# Mutating a Minibinder Against a Bacterial Phage-Related Protein

Target, a phage-related protein from bacteria: MTDSKPVEFRGNSLDDLRAFPLSARREAGHQLDQVQSGQEPDDWKPMNTVGQGVKEIRIRDAAGAFRVIYVAKFADAVYVRHCFKKKTEKRPAKLIWTWLPSVTVTC

Starting binder, 91 residues: NPGLTPSQREVEEIKREIEMSMYRMYLKFLRRMIRLVRMLKRASGDERERVKKEIERVFERFEDFLDNIPERYARRYKRRMKRRLQRVANQ

In silico complex, binder last:
């Protein structure tokens, strides 16, 4: 049986996906097609610390790293909740001290 | 919106659970950071340096958490964390 689930975009997720660069948006669509067919995306991660059954499609593109957060456990549809671009630069931990100048003075 | 199916209601509940899970994670970082800032205000010598390093370590984990959630939530939590820690530091 070759059933394919529809995709349901919840919240602002469809508008957010439409705002991806064209190449990242096409790749997200391709990966969602795989999920709709009962397959896993090529690169994905469970997001159990956020909620059970929540998964993250990971997309690399020339314009950056993109994420599609979805739930596929329901029989009626694949539900897309968030689409966003991931920040790729680590920030120095010492930047916290720019927030708290009053406590950085050694006495 | 039209009436929601039972599956759509469960998805909306999962949406709220995802948002609450992020918020609870933010609160865990906030509580830890508040405690550490209070400790820093009392600390001196070697203890002060150990507390400073712990603050930096916890902040790095907080920044990693922010990198893994949608930007609008990350910006909100970062702004709230900064404001709350500044208040504690100035008390």
């Amino acid at each position: 049986m070759t059933d394919s689930k529809p995709v349901e975009f919840r919240g602002n997720s469809l508008d957010d996906l439409r705002a991806f660069p064209l190449s990242a948006r096409r790749e997200a669509g391709h990966q969602l097609d795989q999920v709709q067919s009962g397959q896993e995306p090529d690169d994905w991660k469970p997001m159990n610390t956020v909620g059970q059954g929540v998964k993250e499609i990971r997309i690399r593109d020339a314009a950056g790293a993109f994420r599609v957060i979805y739930v596929a456990k329901f029989a009626d549809a694949v539900y897309v909740r968030h689409c966003f671009k991931k920040k790729t630069e680590k920030r120095p931990a010492k930047l916290i001290w720019t927030w708290l100048p009053s406590v950085t003075v050694t006495c | 919106n039209p009436g929601l199916t039972p599956s759509q209601r469960e998805v909306e509940e999962i949406k709220r659970e995802i948002e609450m899970s992020m918020y609870r994670m933010y609160l865990k970082f906030l509580r830890r950071m508040i405690r550490l800032v209070r400790m820093l205000k009392r600390a001196s010598g070697d203890e002060r340096e150990r507390v400073k390093k712990e603050i930096e370590r916890v902040f790095e984990r907080f920044e990693d958490f922010l990198d893994n959630i949608p930007e609008r939530y990350a910006r909100r939590y970062k702004r709230r964390m900064k404001r709350r820690l500044q208040r504690v530091a100035n008390q």

The site had two main parts. Binder helix 1 lay across target strands bearing R10, V71, Y79 and R81, with F74 in an adjoining loop. Binder helices 2 and 3 met a target helix bearing A93, K94, I96, W97 and W99, and the preceding loop containing K87 and R91.

The structures and all effects on binding described here were computed, not measured. Each design was made from and compared with the best one so far, called the parent.

## Design 1: K78→E

Binder K78, in helix 3, packed against target W99 and lay close to the positive charge of target R91. With glutamate there, predicted affinity rose. E78 kept the W99 contact and formed a salt bridge with R91, so a repulsion had probably become an attraction. Elsewhere, binder S21 gained a hydrogen bond to target T49. This design became the parent.

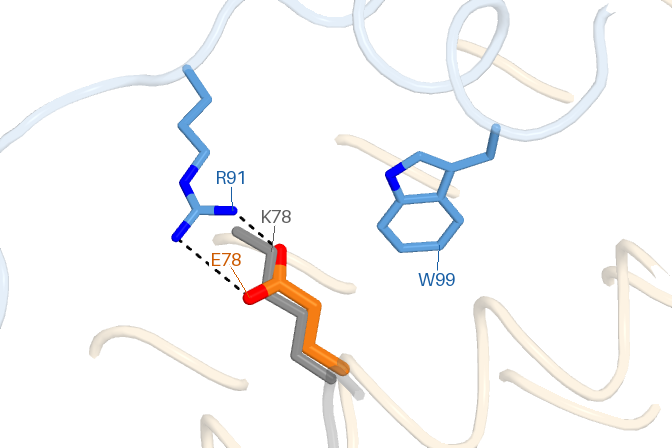
K78→E beside target R91 and W99, with the old side chain gray, the new one orange and target residues blue. Only one of the repeated predictions is pictured each time, with dashes for its possible hydrogen bonds; the discussion ignores those that don't recur across predictions.

## Design 2: E56→F

Binder E56, in helix 2, rested against target A93 and W97, hydrogen-bonded to W97 and formed a salt bridge with target K94. The phenylalanine variant ranked lower and was dropped. The binder shifted, placing F56 against target I96, L100 and P101, while binder M33 left I96 and binder L40 left W97. The new hydrophobic contacts apparently did not repay the lost polar ones.

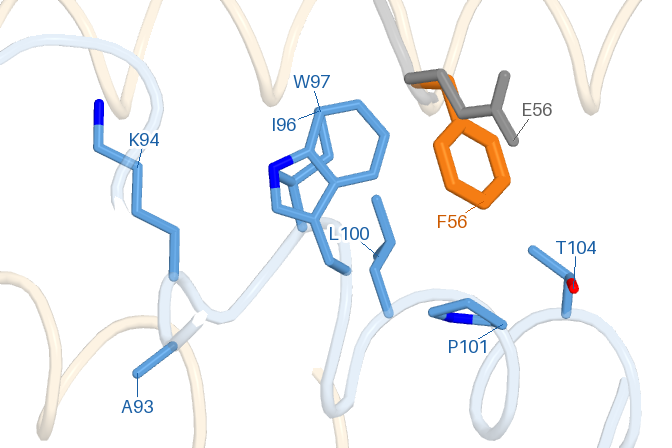
E56→F with target A93, K94, I96, W97, L100 and P101.

## Design 3: F59→I/E63→L

In binder helix 2, F59 touched target A93, L95, I96 and W99, and E63 formed a salt bridge with target R91. The double mutant was predicted to bind more tightly and became the parent.

I59 retained all of those neighbors except L95, while L63 packed against R91. An arginine offers a hydrocarbon stem as well as a charge, and binder E78 was already pairing with that charge, which may have made E63 dispensable. Neither mutation was tested alone, so the credit cannot be divided.

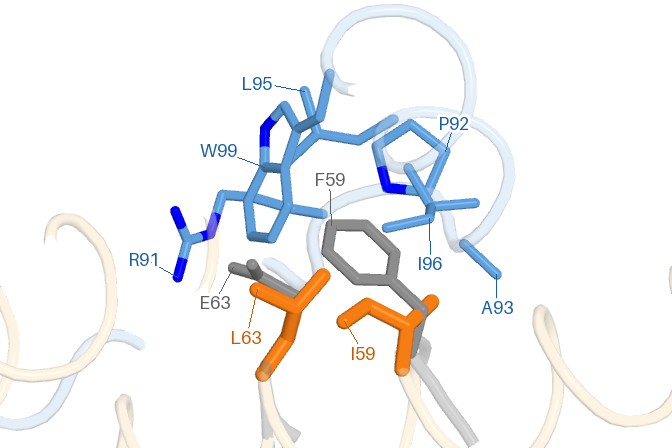
F59→I/E63→L with target R91, A93, L95, I96 and W99.

## Design 4: E56→R

Arginine replaced the binder glutamate that engaged target A93, K94 and W97. Predicted affinity fell sharply, and the parent was retained. R56 only grazed those residues, and binder L40 lost its contact with W97. A positive side chain cannot reproduce the salt bridge to K94 and may be repelled by it, a plausible reason for so large a drop.

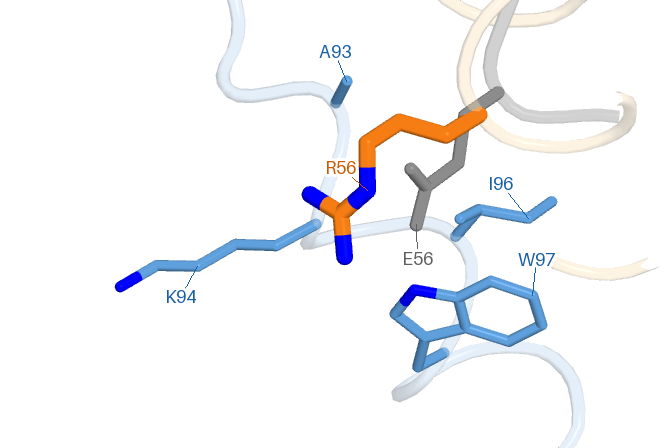
E56→R near target A93, K94, I96 and W97.

## Design 5: K15→F

Binder K15, in helix 1, lay against target R81, bringing like charges together. With phenylalanine in its place, the design ranked far higher and became the parent.

F15 packed against target R10, V71, Y79 and R81. The mutation probably helped both by removing a repulsion and by covering a surface suited to an aromatic ring, made of valine, tyrosine and arginine side chains. Binder I14 also moved from target V71 to F74, and binder R72 gained contacts with target N12 and D16.

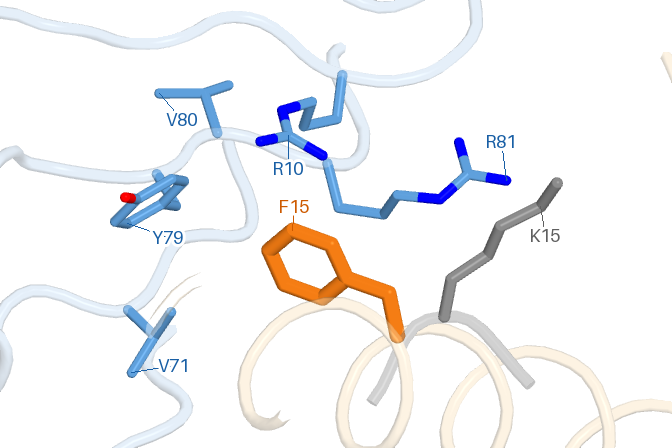
K15→F among target R10, V71, Y79 and R81.

## Design 6: M33→L

Binder M33, in helix 1, touched target I96. Leucine left predicted affinity essentially unchanged and was not adopted. L33 made no lasting contact with the target; meanwhile, binder L63 picked up target L95 and binder I59 lost target W99. Either the M33 contact mattered little or the repacking offset its loss.

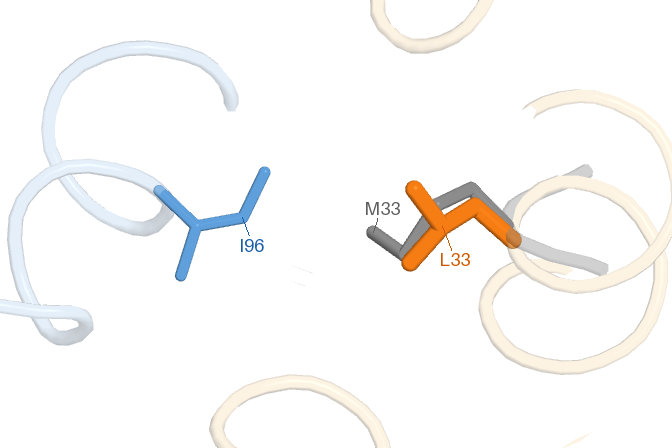
M33→L near target I96.

## Design 7: E19→K/Y73→D

Binder E19, in helix 1, only brushed target R81, whereas binder Y73, in helix 3, packed against target H82. The pair was predicted to bind more weakly and was discarded. K19 had no stable partner on the target, and D73 hardly reached H82. Losing the aromatic contact is a reasonable explanation, but adding a positive charge near R81 could also have contributed.

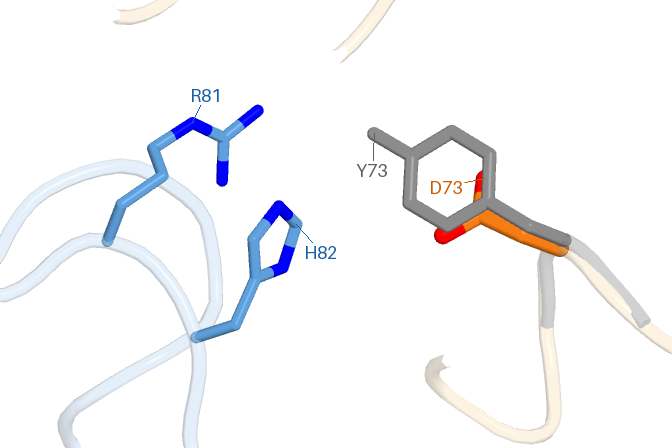
Y73→D with target R81 and H82.

## Design 8: E78→K

This mutation restored the original lysine where binder E78 paired with target R91 and touched target W99. Predicted affinity fell, so glutamate stayed. K78 still touched W99 but again set a positive charge beside R91, and binder E56 lost its salt bridge to target K94. Together with design 1, this supported a preference for negative charge at position 78.

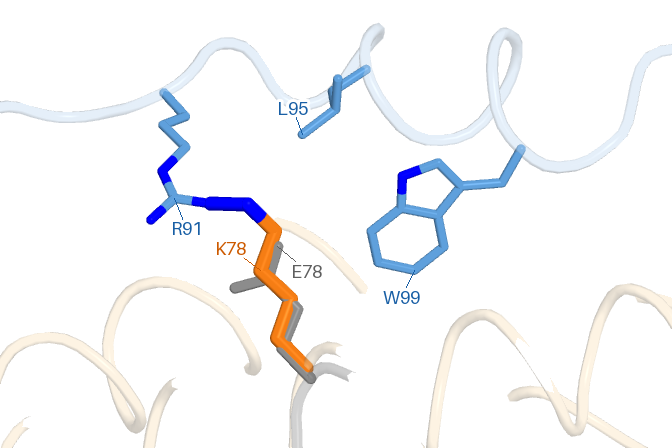
E78→K beside target R91, L95 and W99.

## Design 9: A89→T

Near the end of helix 3, binder A89 made only glancing contact with target L100, S102 and V103. The threonine variant ranked about level with the parent, which was kept. T89 packed against L100 and V103, but binder N90 lost its hydrogen bond to S102. The gain and loss may have cancelled, or this edge of the interface may contribute little.

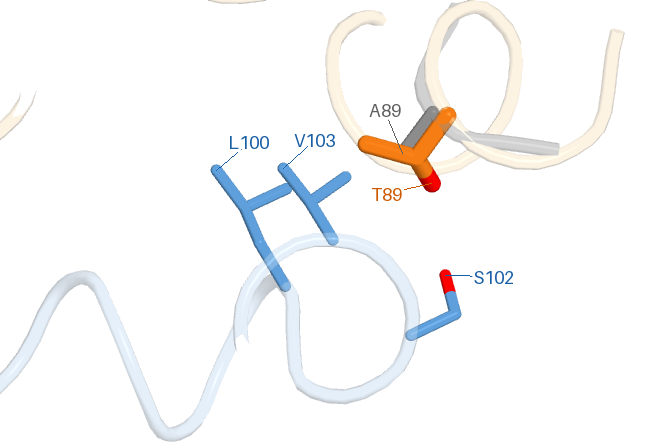
A89→T with target L100, S102 and V103.

## Design 10: E56→I

Isoleucine took the place of binder E56, the polar partner of target K94 and W97. The design ranked lower and was set aside. I56 touched only target A93, and the contacts of binder M33 with target I96 and binder L40 with W97 disappeared. As with phenylalanine, a hydrophobic side chain seemed unable to replace the carboxylate that helped position this region.

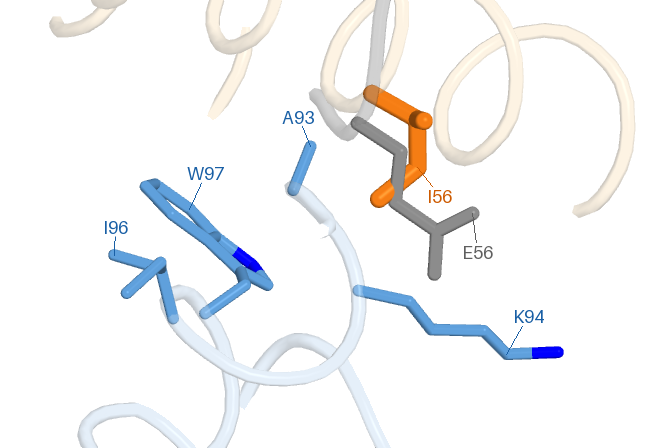
E56→I near target A93, K94, I96 and W97.

## Design 11: D67→F

Binder D67, late in helix 2, packed against target K87, and their backbones shared a hydrogen bond. Phenylalanine was predicted to bind far more weakly and was not kept.

F67 touched more of the loop, including target K86, K87, E89 and K90, but the backbone hydrogen bond was gone. Binder E56 also lost contact with target A93. This charged, lysine-rich loop may suit a small acidic residue better than a bulky ring, however much surface the ring covers.

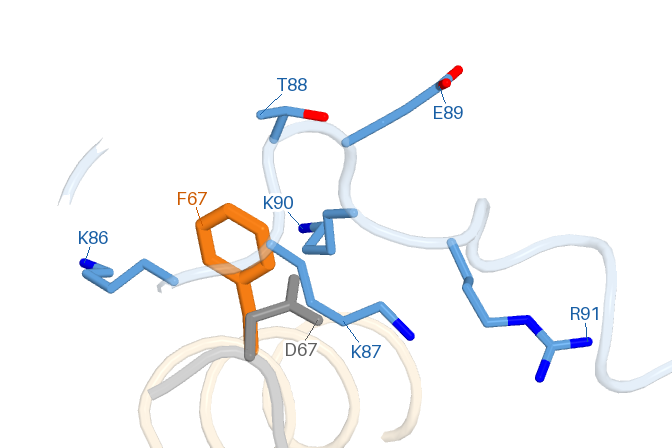
D67→F against the target loop from K86 to R91.

## Design 12: E56→M/D67→E

Both mutations lay in binder helix 2, where E56 engaged target A93, K94 and W97, and D67 met target K87. Predicted affinity fell, leaving the parent in place.

M56 packed against the same residues as glutamate, without the salt bridge or hydrogen bond. E67 preserved the backbone bond to K87 and added a salt bridge to target K90. The earlier results at position 56 make methionine the likelier cause, although neither mutation was isolated.

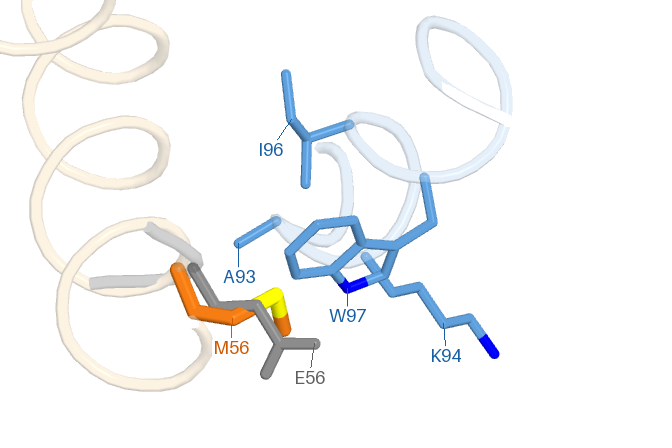
E56→M near target A93, K94, I96 and W97.

## Design 13: F15→I/E71→M

Binder F15 covered target R10, V71, Y79 and R81, while binder E71, in helix 3, formed a salt bridge with target K87. This design ranked far lower and went no further.

I15 reached only R10 and Y79, although binder I14 and I18 picked up V71 and R81, respectively. M71 had no persistent target contact. Reduced coverage at position 15 and the missing salt bridge could each have contributed.

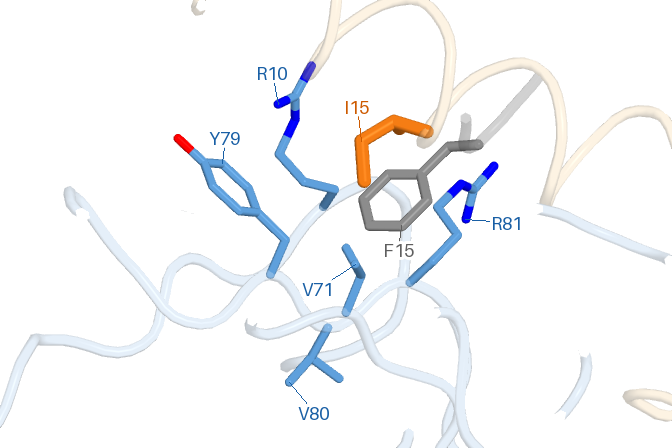
F15→I among target R10, V71, Y79 and R81.

## Design 14: E56→S

Serine shortened the binder side chain that had reached target A93, K94 and W97. The variant was predicted to bind more weakly and was not carried forward. S56 scarcely touched A93 and W97 and offered no salt bridge to K94. Polarity alone was apparently insufficient: glutamate's combination of reach and negative charge best explained its advantage over every replacement tried.

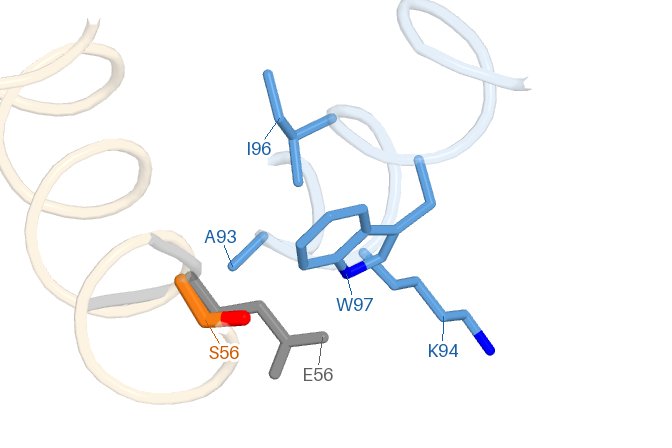
E56→S near target A93, K94, I96 and W97.

## Design 15: V11→A/I69→T

Binder V11, in helix 1, packed against target F74 and Y79, and binder I69, in a loop, lightly touched target F84. Predicted affinity held about steady, and the parent stayed.

A11 kept both aromatic neighbors and T69 remained marginal, which may explain the tolerance. Binder Q8 gained a hydrogen bond to target E8, while binder D67 lost its backbone bond to target K87. Loss of that bond alone was therefore unlikely to explain design 11.

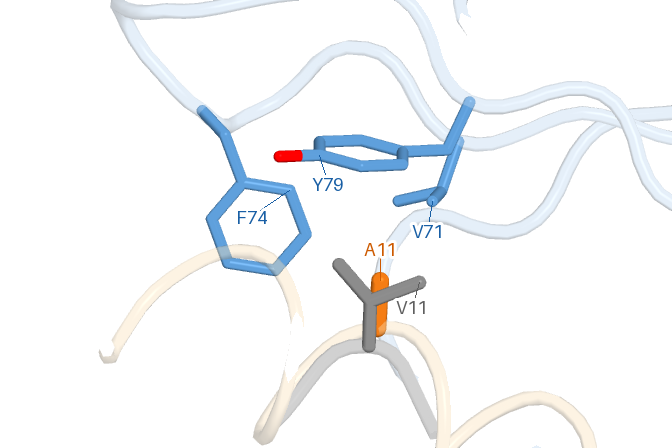
V11→A with target V71, F74 and Y79.

## Design 16: F15→K/E17→Q

In binder helix 1, F15 lay on target R10, V71, Y79 and R81, and E17 touched target V50. Predicted affinity fell steeply, and the parent was retained.

Q17 still touched V50, but K15 packed only against R81, restoring the like-charge pairing. Binder I14 also lost target F74. Since design 5 had isolated the opposite exchange at position 15, lysine was probably the main cause.

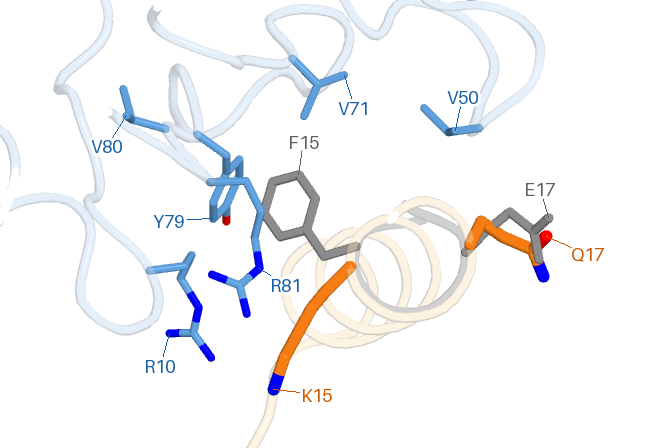
F15→K/E17→Q with target R10, V50, V71, Y79 and R81.

## The final design

The best overall was design 5, which carried K15→F, F59→I, E63→L and K78→E. It ranked far higher than the starting binder, and its interface was predicted with confidence.

Final sequence: NPGLTPSQREVEEIFREIEMSMYRMYLKFLRRMIRLVRMLKRASGDERERVKKEIERVIERFLDFLDNIPERYARRYERRMKRRLQRVANQ

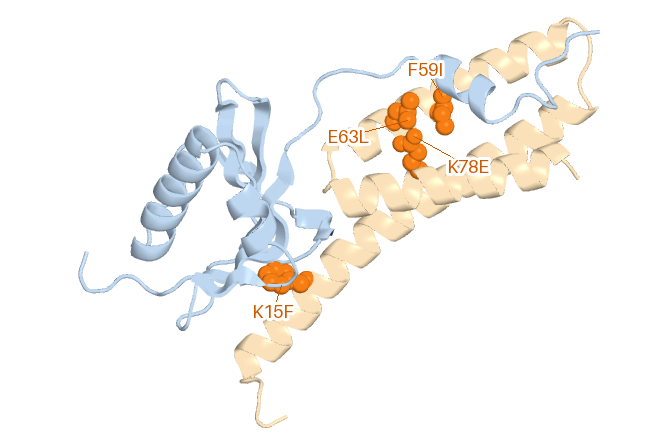
The final complex, with the target pale blue, the binder pale orange and side chains differing from the start shown as orange spheres.

## What this target wants from a binder

The predictions favored an aromatic ring at binder position 15, covering target R10, V71, Y79 and R81. They favored glutamate at 56, engaging target K94 and W97, and at 78, pairing with target R91. Isoleucine at 59 and leucine at 63 were favored together, packing against the target helix and R91, respectively. Aspartate was preferred to phenylalanine at 67, beside target K87. Keeping binder E71 and Y73 also looked prudent, though both were changed only in double mutants. The substitutions tried at binder positions 11, 33, 69 and 89 made little difference.

The predictions argued against lysine at binder positions 15 and 78, against arginine, serine or hydrophobic residues at 56, and against a bulky ring at 67. On this positively charged site, they favored avoiding like charges and adding hydrophobic bulk only where a suitable surface could receive it.